# Designing a minibinder for FlgC

The target is the bacterial flagellar basal-body rod protein FlgC.

Target sequence: MANKLTIFDVAGRSMAAQQVRLNTVASNLANASSVSGSPDTVYRPIKPIFETQYHDVMEKTGIATVDVTDISQSKAPPEKRYAPNHPLADKDGYIFAPPIDQNAEMIDMLETSRQYQNNIEVLSTAKTLLLKTLNVGK

Starting binder sequence: SMLDYMKEALKINLSILEAVPDSDIKQIAKIIKIVLKMILKEKNGDEDSDDKVKEISKKIDKLVDKALKEANNPDKKDKYLKKIAKIAKEAVQ

The predicted pose of the binder on its target:
Amino acid sequence: MANKLTIFDVAGRSMAAQQVRLNTVASNLANASSVSGSPDTVYRPIKPIFETQYHDVMEKTGIATVDVTDISQSKAPPEKRYAPNHPLADKDGYIFAPPIDQNAEMIDMLETSRQYQNNIEVLSTAKTLLLKTLNVGK
Amino acid sequence: SMLDYMKEALKINLSILEAVPDSDIKQIAKIIKIVLKMILKEKNGDEDSDDKVKEISKKIDKLVDKALKEANNPDKKDKYLKKIAKIAKEAVQ
Repeated sequence: MANKLTIFDVAGRSMAAQQVRLNTVASNLANASSVSGSPDTVYRPIKPIFETQYHDVMEKTGIATVDVTDISQSKAPPEKRYAPNHPLADKDGYIFAPPIDQNAEMIDMLETSRQYQNNIEVLSTAKTLLLKTLNVGK
Repeated sequence: SMLDYMKEALKINLSILEAVPDSDIKQIAKIIKIVLKMILKEKNGDEDSDDKVKEISKKIDKLVDKALKEANNPDKKDKYLKKIAKIAKEAVQ
């Protein structure tokens, strides 16, 4: 009861985590068509790394939070395509594309957007219930 | 279809834009611009959509800047955010 972790804190941290996830998926989608003449310079897709944080609050309340701790880059090799007439083609006629499944990324964008919207609705509902409780004496 | 998914993602992020704190408005607007670009390229092809995407992105950026200047006037801020939604919806129709 004396802890400071509330439904507002959990929803706020979840929204922050989902916002980072949205940003990484958006970056991947924006760069999915960016080709290069070298495998070393092609865009590499990114993913957030999430960590469940356990605090002294966790020992007292059983409540944990999820935070973004880092952004990682995919280790998947670039997609090699034969396009000898492409302005960026190397001497052997190849271009290199990010190893991104655009359909999978768009579905992830939609799912993450829905989760973020759901968190906003939870927070809005919690605020409404709090305001009704404060107005009970009227 | 993938276009239907893109349009739904746009709808959801326009709703998010109107509900987030001011510190998050630019980030959500960036997502909206990326989704709009994808929708317009899917509908019109890459070459035909580039000028349209640039025009719409500039309008959205101006409206974001105006909305952020109205931190102490929520009615005006909300009006600018709703204008972004109108521009985005018209662009994909």

All structures here are computed models, and all binding outcomes are predictions drawn from them, not measurements.

## The two helices and their connecting loop

The first mutant changes the binder's N to L at position 13, in helix 1, and D to L at position 24, in helix 2. N13 hydrogen-bonds to target S113, and D24 rests against target Q19. When these edits enter the starting design, our initial running best, predicted binding declines sharply. No reliable pose emerges. Losing polar groups beside polar partners may be responsible, but the edits cannot be separated.

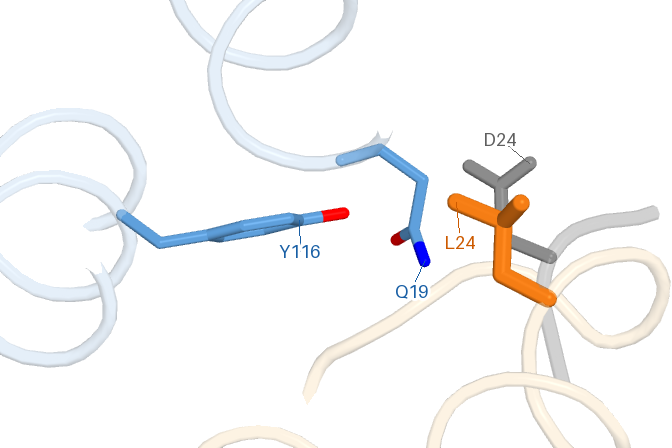
D to L at position 24 near target Q19 and Y116, with the old side chain gray, the new one orange and target residues blue. These views use one predicted model apiece and draw its polar contacts as dashes; a bond that most other predictions lack is treated as absent in the text.

Next come V to A at position 20, in the loop, and K to Y at position 30, in helix 2. V20 packs against target Y116, while K30 only grazes target N23. The modeled interface is likely better than the running best's, so both edits are kept. A20 just brushes target Y116 and I120, Y30 lies against target A26, and binder P21 now reaches target M15. The smaller residue may let the loop settle, or the ring may add useful surface.

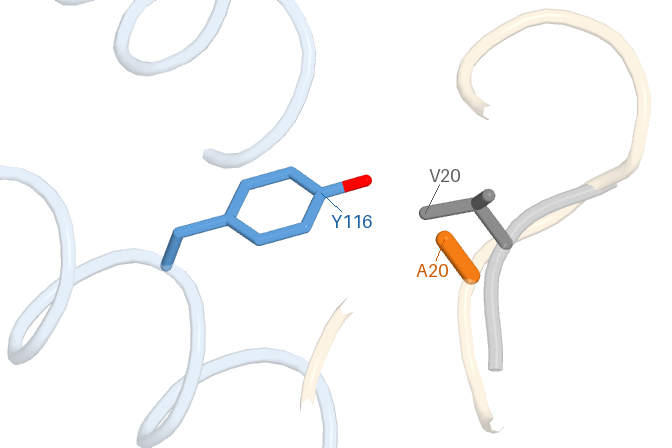
V to A at position 20, beside target Y116.

Q to D at position 27 alters a helix 2 residue that contacts target Q19 and N23, hydrogen-bonding to Q19. Predicted affinity improves, and the edit carries forward. D27 touches both residues but bonds to N23, while binder D24 loses a hydrogen bond to Q19. The shorter carboxylate probably suits the N23 amide.

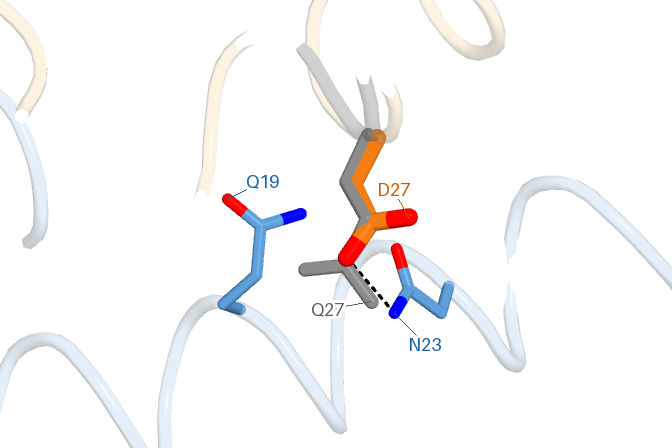
Q to D at position 27, with target Q19 and N23.

I to L at position 16 changes a helix 1 residue nestled among target S113, Y116, Q117 and I120. Against the running best, the computed outcome is a loss. L16 retains only Y116 and Q117, and binder S15 loses its hydrogen bond to Q117. The two side chains are isomers, so shape probably matters here.

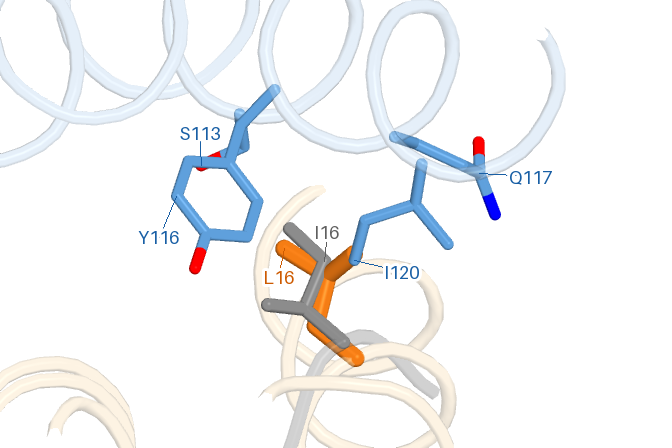
I to L at position 16, among target S113, Y116, Q117 and I120.

With P to L at position 21, replacing the loop residue that touches target M15, the binder is expected to bind much less tightly. L21 finds no lasting contact. Proline's rigid ring may hold the loop against the target.

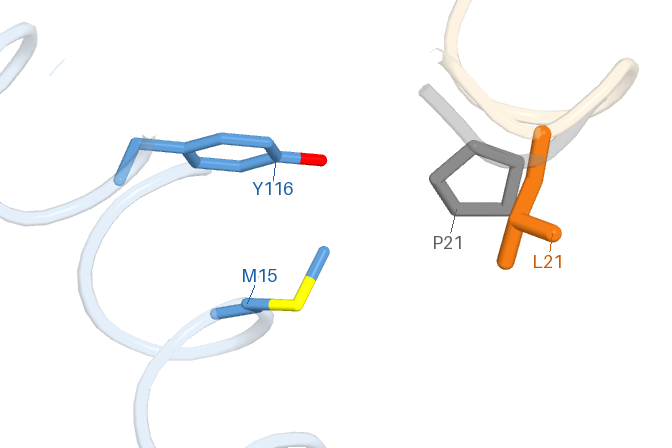
P to L at position 21, near target M15 and Y116.

The following mutant pairs S to N at position 15 with A to I at position 19. These helix 1 residues respectively hydrogen-bond to target Q117 and touch target I120. The pair is predicted to be unfavorable. N15 scarcely reaches Q117, and although I19 contacts I120, binder I16 no longer does. Larger side chains may crowd this end of the helix.

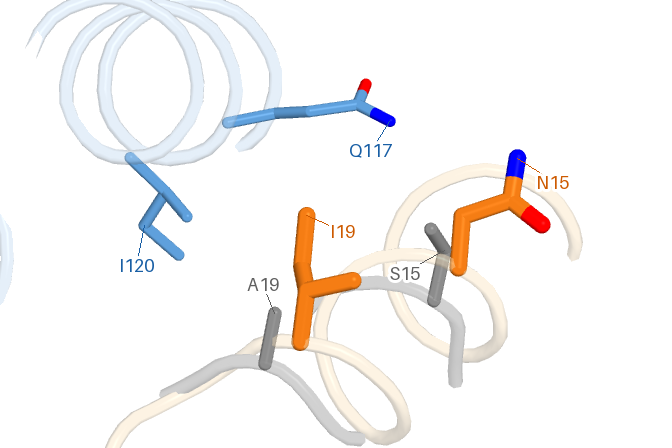
A to I at position 19 and S to N at position 15, with target Q117 and I120.

A to L at position 9, in helix 1, accompanies Y to G at position 30. A9 skims target M106 and L110, and Y30 covers target A26. With both introduced, modeled binding falls steeply. L9 packs against target M109 and L110, but G30 has no persistent contact, and binder Y5 and V35 lose target I107 and M109, respectively. Either crowding by leucine or loss of the ring could explain it.

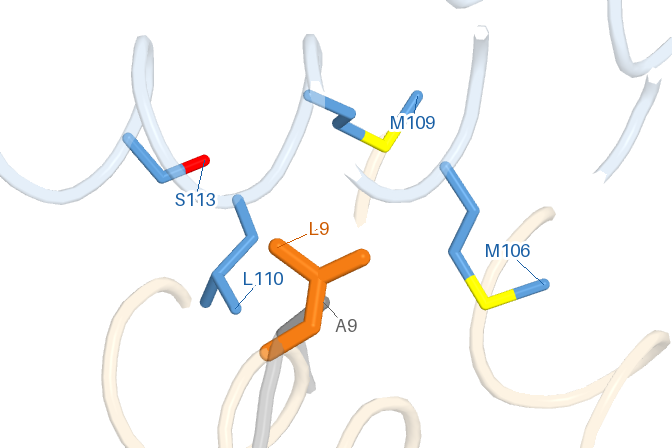
A to L at position 9, near target M106, M109, L110 and S113.

A to I at position 19 returns, now with P to M at position 21. The original residues touch target I120 and M15, respectively. This interface is predicted to be much weaker than the running best's. I19 keeps I120, but M21 holds no contact, and binder S15 and I16 lose target Q117 and I120. The result fits a role for proline, though position 19 may contribute.

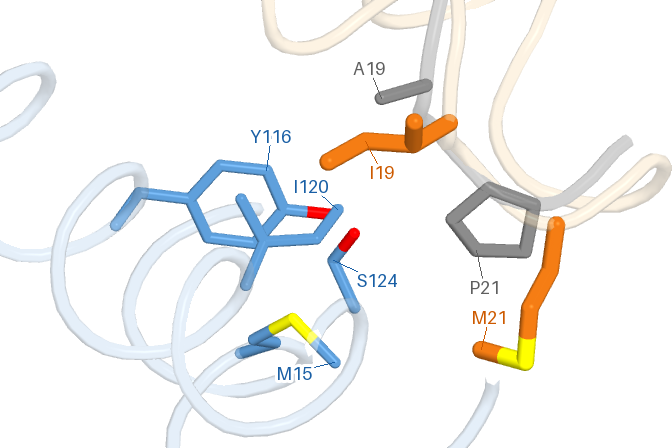
A to I at position 19 and P to M at position 21, with target M15, Y116, I120 and S124.

## The face around target S113

Here the edits are E to Y at position 8 and N to Q at position 13. E8, in helix 1, touches target L110 and forms a salt bridge with target R114; N13 bonds to target S113. Computed affinity is greatly reduced. Y8 contacts both partners and hydrogen-bonds to R114, and Q13 still bonds to S113, but binder Y5, M6 and I12 each lose a contact. The lost charge pair or added bulk may unsettle the helix.

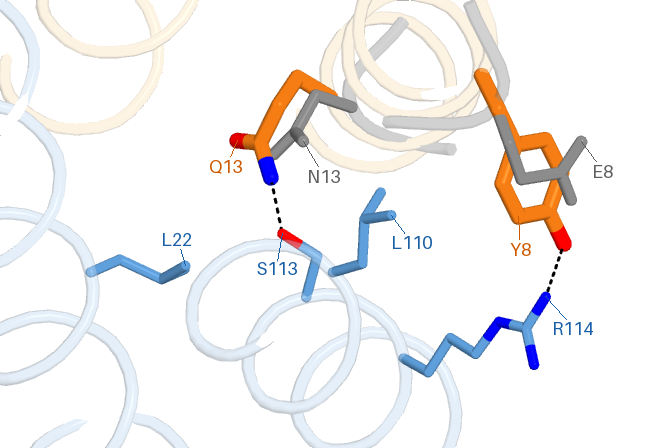
E to Y at position 8 and N to Q at position 13, with target L22, L110, S113 and R114.

N to E at position 13 is combined with A to E at position 20, replacing the partner of target S113 and a light contact with target Y116 and I120. The predicted outcome is a large loss. E13 keeps the hydrogen bond and E20 meets I120, yet binder I16, A19 and P21 each lose a contact. Burying charge may be costly at either site.

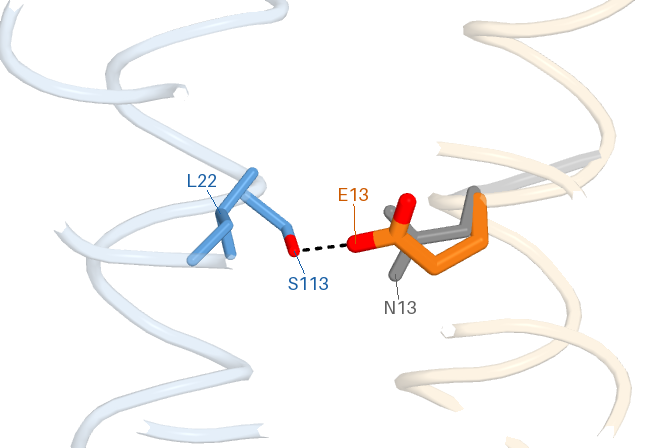
N to E at position 13, near target L22 and S113.

I to M at position 12 and I to T at position 31 span both helices. I12 contacts target S113 and R114; I31 contacts target L22 and M109. The mutant is expected to bind less tightly. M12 keeps both partners, but T31 loses L22, and binder S15 and I16 lose target Q117. Small, polar threonine may suit this hydrophobic patch poorly, although methionine could also contribute.

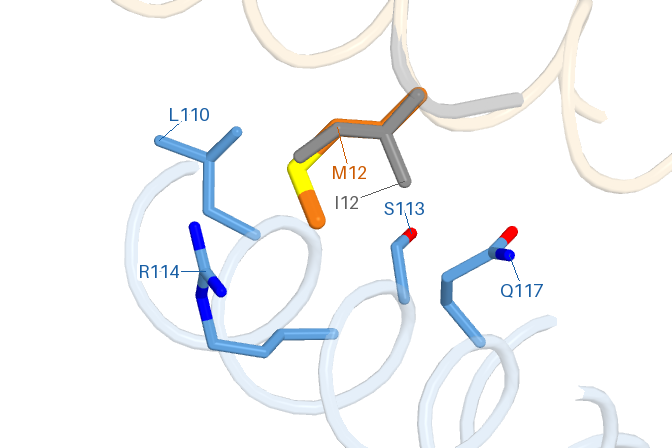
I to M at position 12, with target L110, S113, R114 and Q117.

A to G at position 9 and I to M at position 16 alter the light contact with target M106 and L110 and the packing among target S113, Y116, Q117 and I120. The combination is unfavorable for predicted binding. G9 grazes target M109 and L110, while M16 keeps only S113 and Y116. Methionine may fit less snugly, and glycine may loosen the helix.

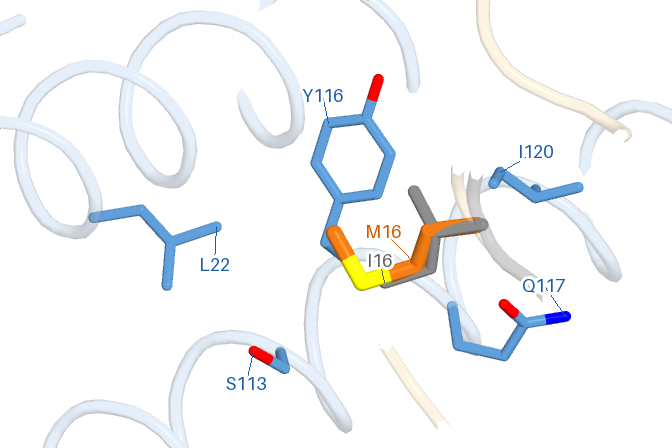
I to M at position 16, among target L22, S113, Y116, Q117 and I120.

The same two contact sites now receive A to E at position 9 and I to V at position 16. Predicted binding drops sharply, and no dependable pose is found. Glutamate may be unwelcome beside hydrophobic residues, or valine too short.

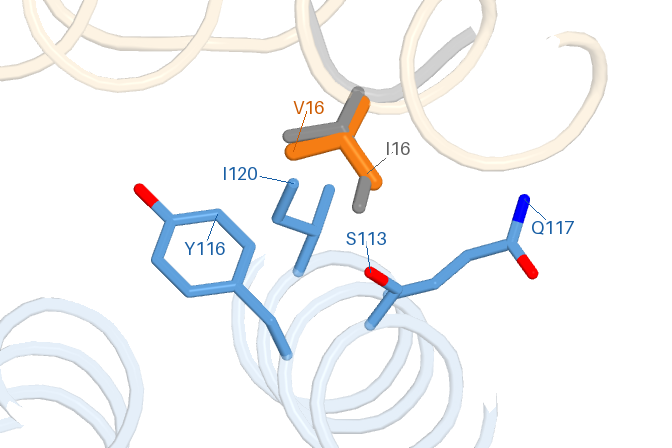
I to V at position 16, laid onto the earlier design's pose, with target S113, Y116, Q117 and I120.

## The regions near target M106, A30 and Q19

M to T at position 6 replaces a helix 1 residue touching target M106. The modeled interface is about as good as the running best's, which stays unchanged. T6 keeps the contact, and binder M2 gains target Q102. A long side chain seems unnecessary here.

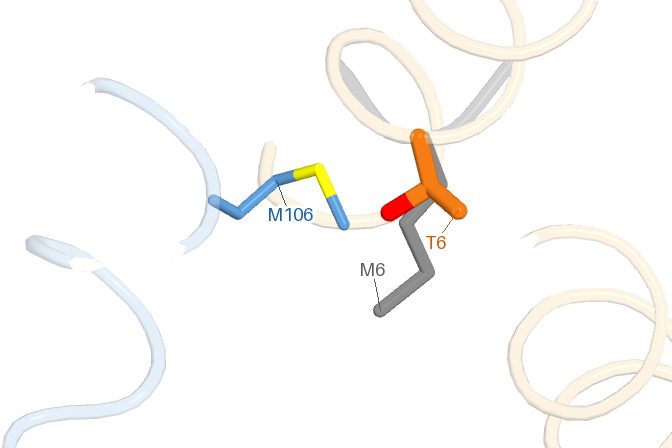
M to T at position 6, beside target M106.

Y to K at position 5, in helix 1, comes with I to V at position 34, in helix 2. Y5 touches target I107, and I34 touches target A30. Predicted affinity rises, and both edits join the running best. K5 spans target M106, I107 and L110, while V34 meets target L29 and A30. Lysine's long hydrocarbon stem may lie well along this surface, or valine may seat more closely; neither is tested alone.

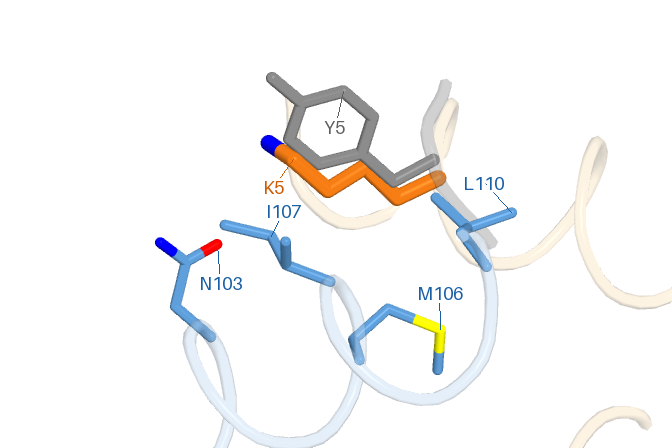
Y to K at position 5, with target N103, M106, I107 and L110.

V to G at position 34 removes the side chain facing target L29 and A30. The computed result is a large loss, without a trustworthy pose. Glycine probably both leaves a gap and destabilizes the helix.

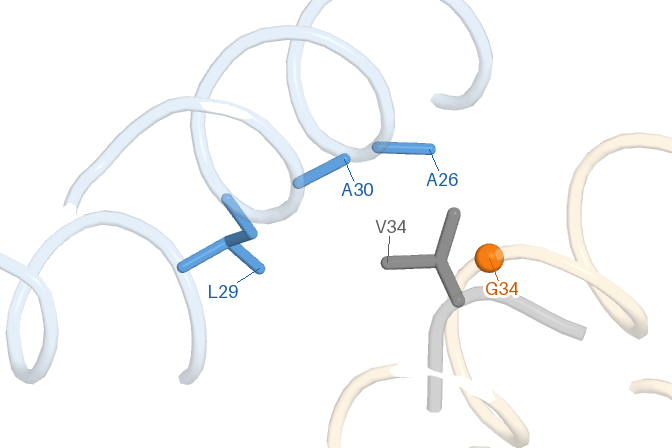
V to G at position 34, near target A26, L29 and A30.

With D to L at position 27, replacing the residue that touches target Q19 and hydrogen-bonds to target N23, weaker binding is expected. L27 contacts both but cannot form that bond, and binder I16 and I28 lose target I120 and Y116. Although binder D24 regains its bond to Q19, the carboxylate at 27 appears more valuable.

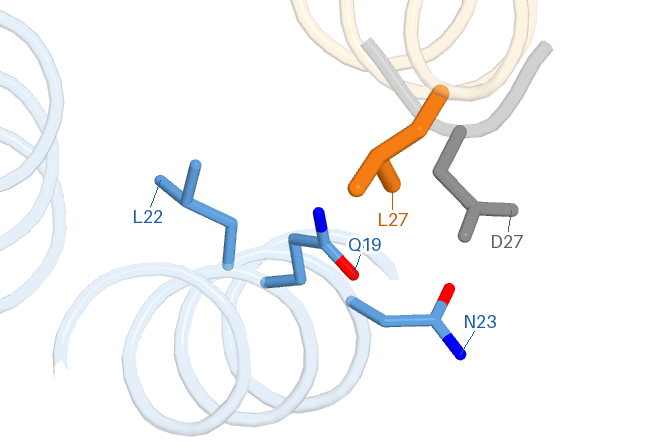
D to L at position 27, with target Q19, L22 and N23.

K to Q at position 5 is paired with D to P at position 24. K5 lies across target M106, I107 and L110; D24 touches target Q19 and now hydrogen-bonds to target Y116. The pair is modeled as unfavorable. Q5 retains only L110, and P24 only Q19. Reduced packing, the missing bond or both may be responsible.

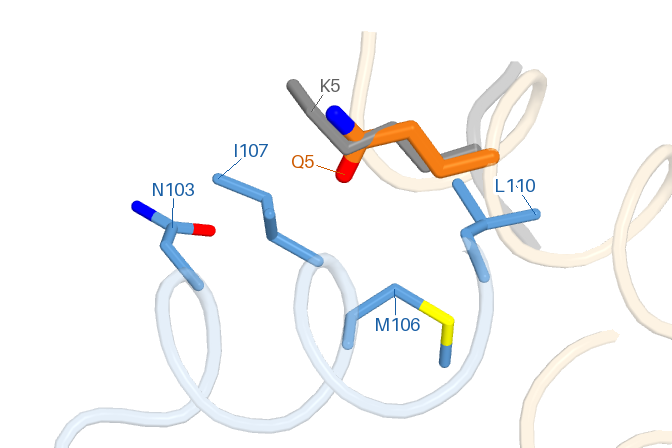
K to Q at position 5, with target N103, M106, I107 and L110.

## What FlgC asks of a binder

The best design carries Y to K at position 5, V to A at 20, Q to D at 27, K to Y at 30 and I to V at 34. It is predicted to bind far better than the starting design.

Final sequence: SMLDKMKEALKINLSILEAAPDSDIKDIAYIIKVVLKMILKEKNGDEDSDDKVKEISKKIDKLVDKALKEANNPDKKDKYLKKIAKIAKEAVQ

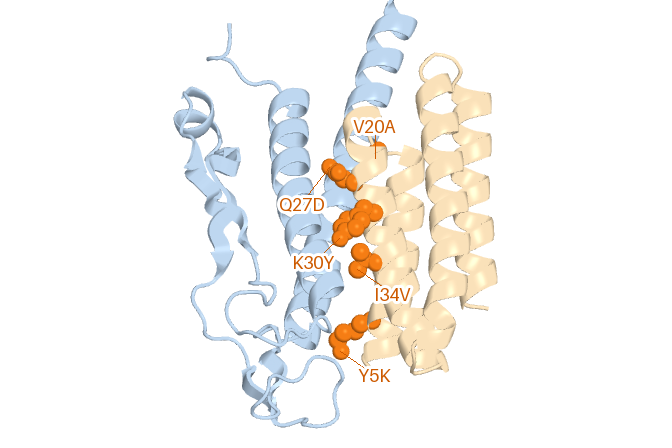
The final complex, with the target pale blue, the binder pale orange and side chains that differ from the start as orange spheres.

Single edits give the clearest guidance. The predictions favor binder I16 among target S113, Y116, Q117 and I120, rigid P21 against target M15, D27 bonding to target N23, and a hydrophobic side chain such as V34 against target L29 and A30. Position 6 tolerates threonine.

Paired edits give more tentative support to packing by binder K5, I12, Y30 and I31, and to small residues at 9, 15, 19 and 20. They also favor keeping binder E8, N13 and D24 as polar partners for target R114, S113 and Y116, respectively.

The predictions argue against leucine at 16, 21 or 27 and glycine at 34 and, less directly, against other glycines in the helices or added bulk and charge at the small positions.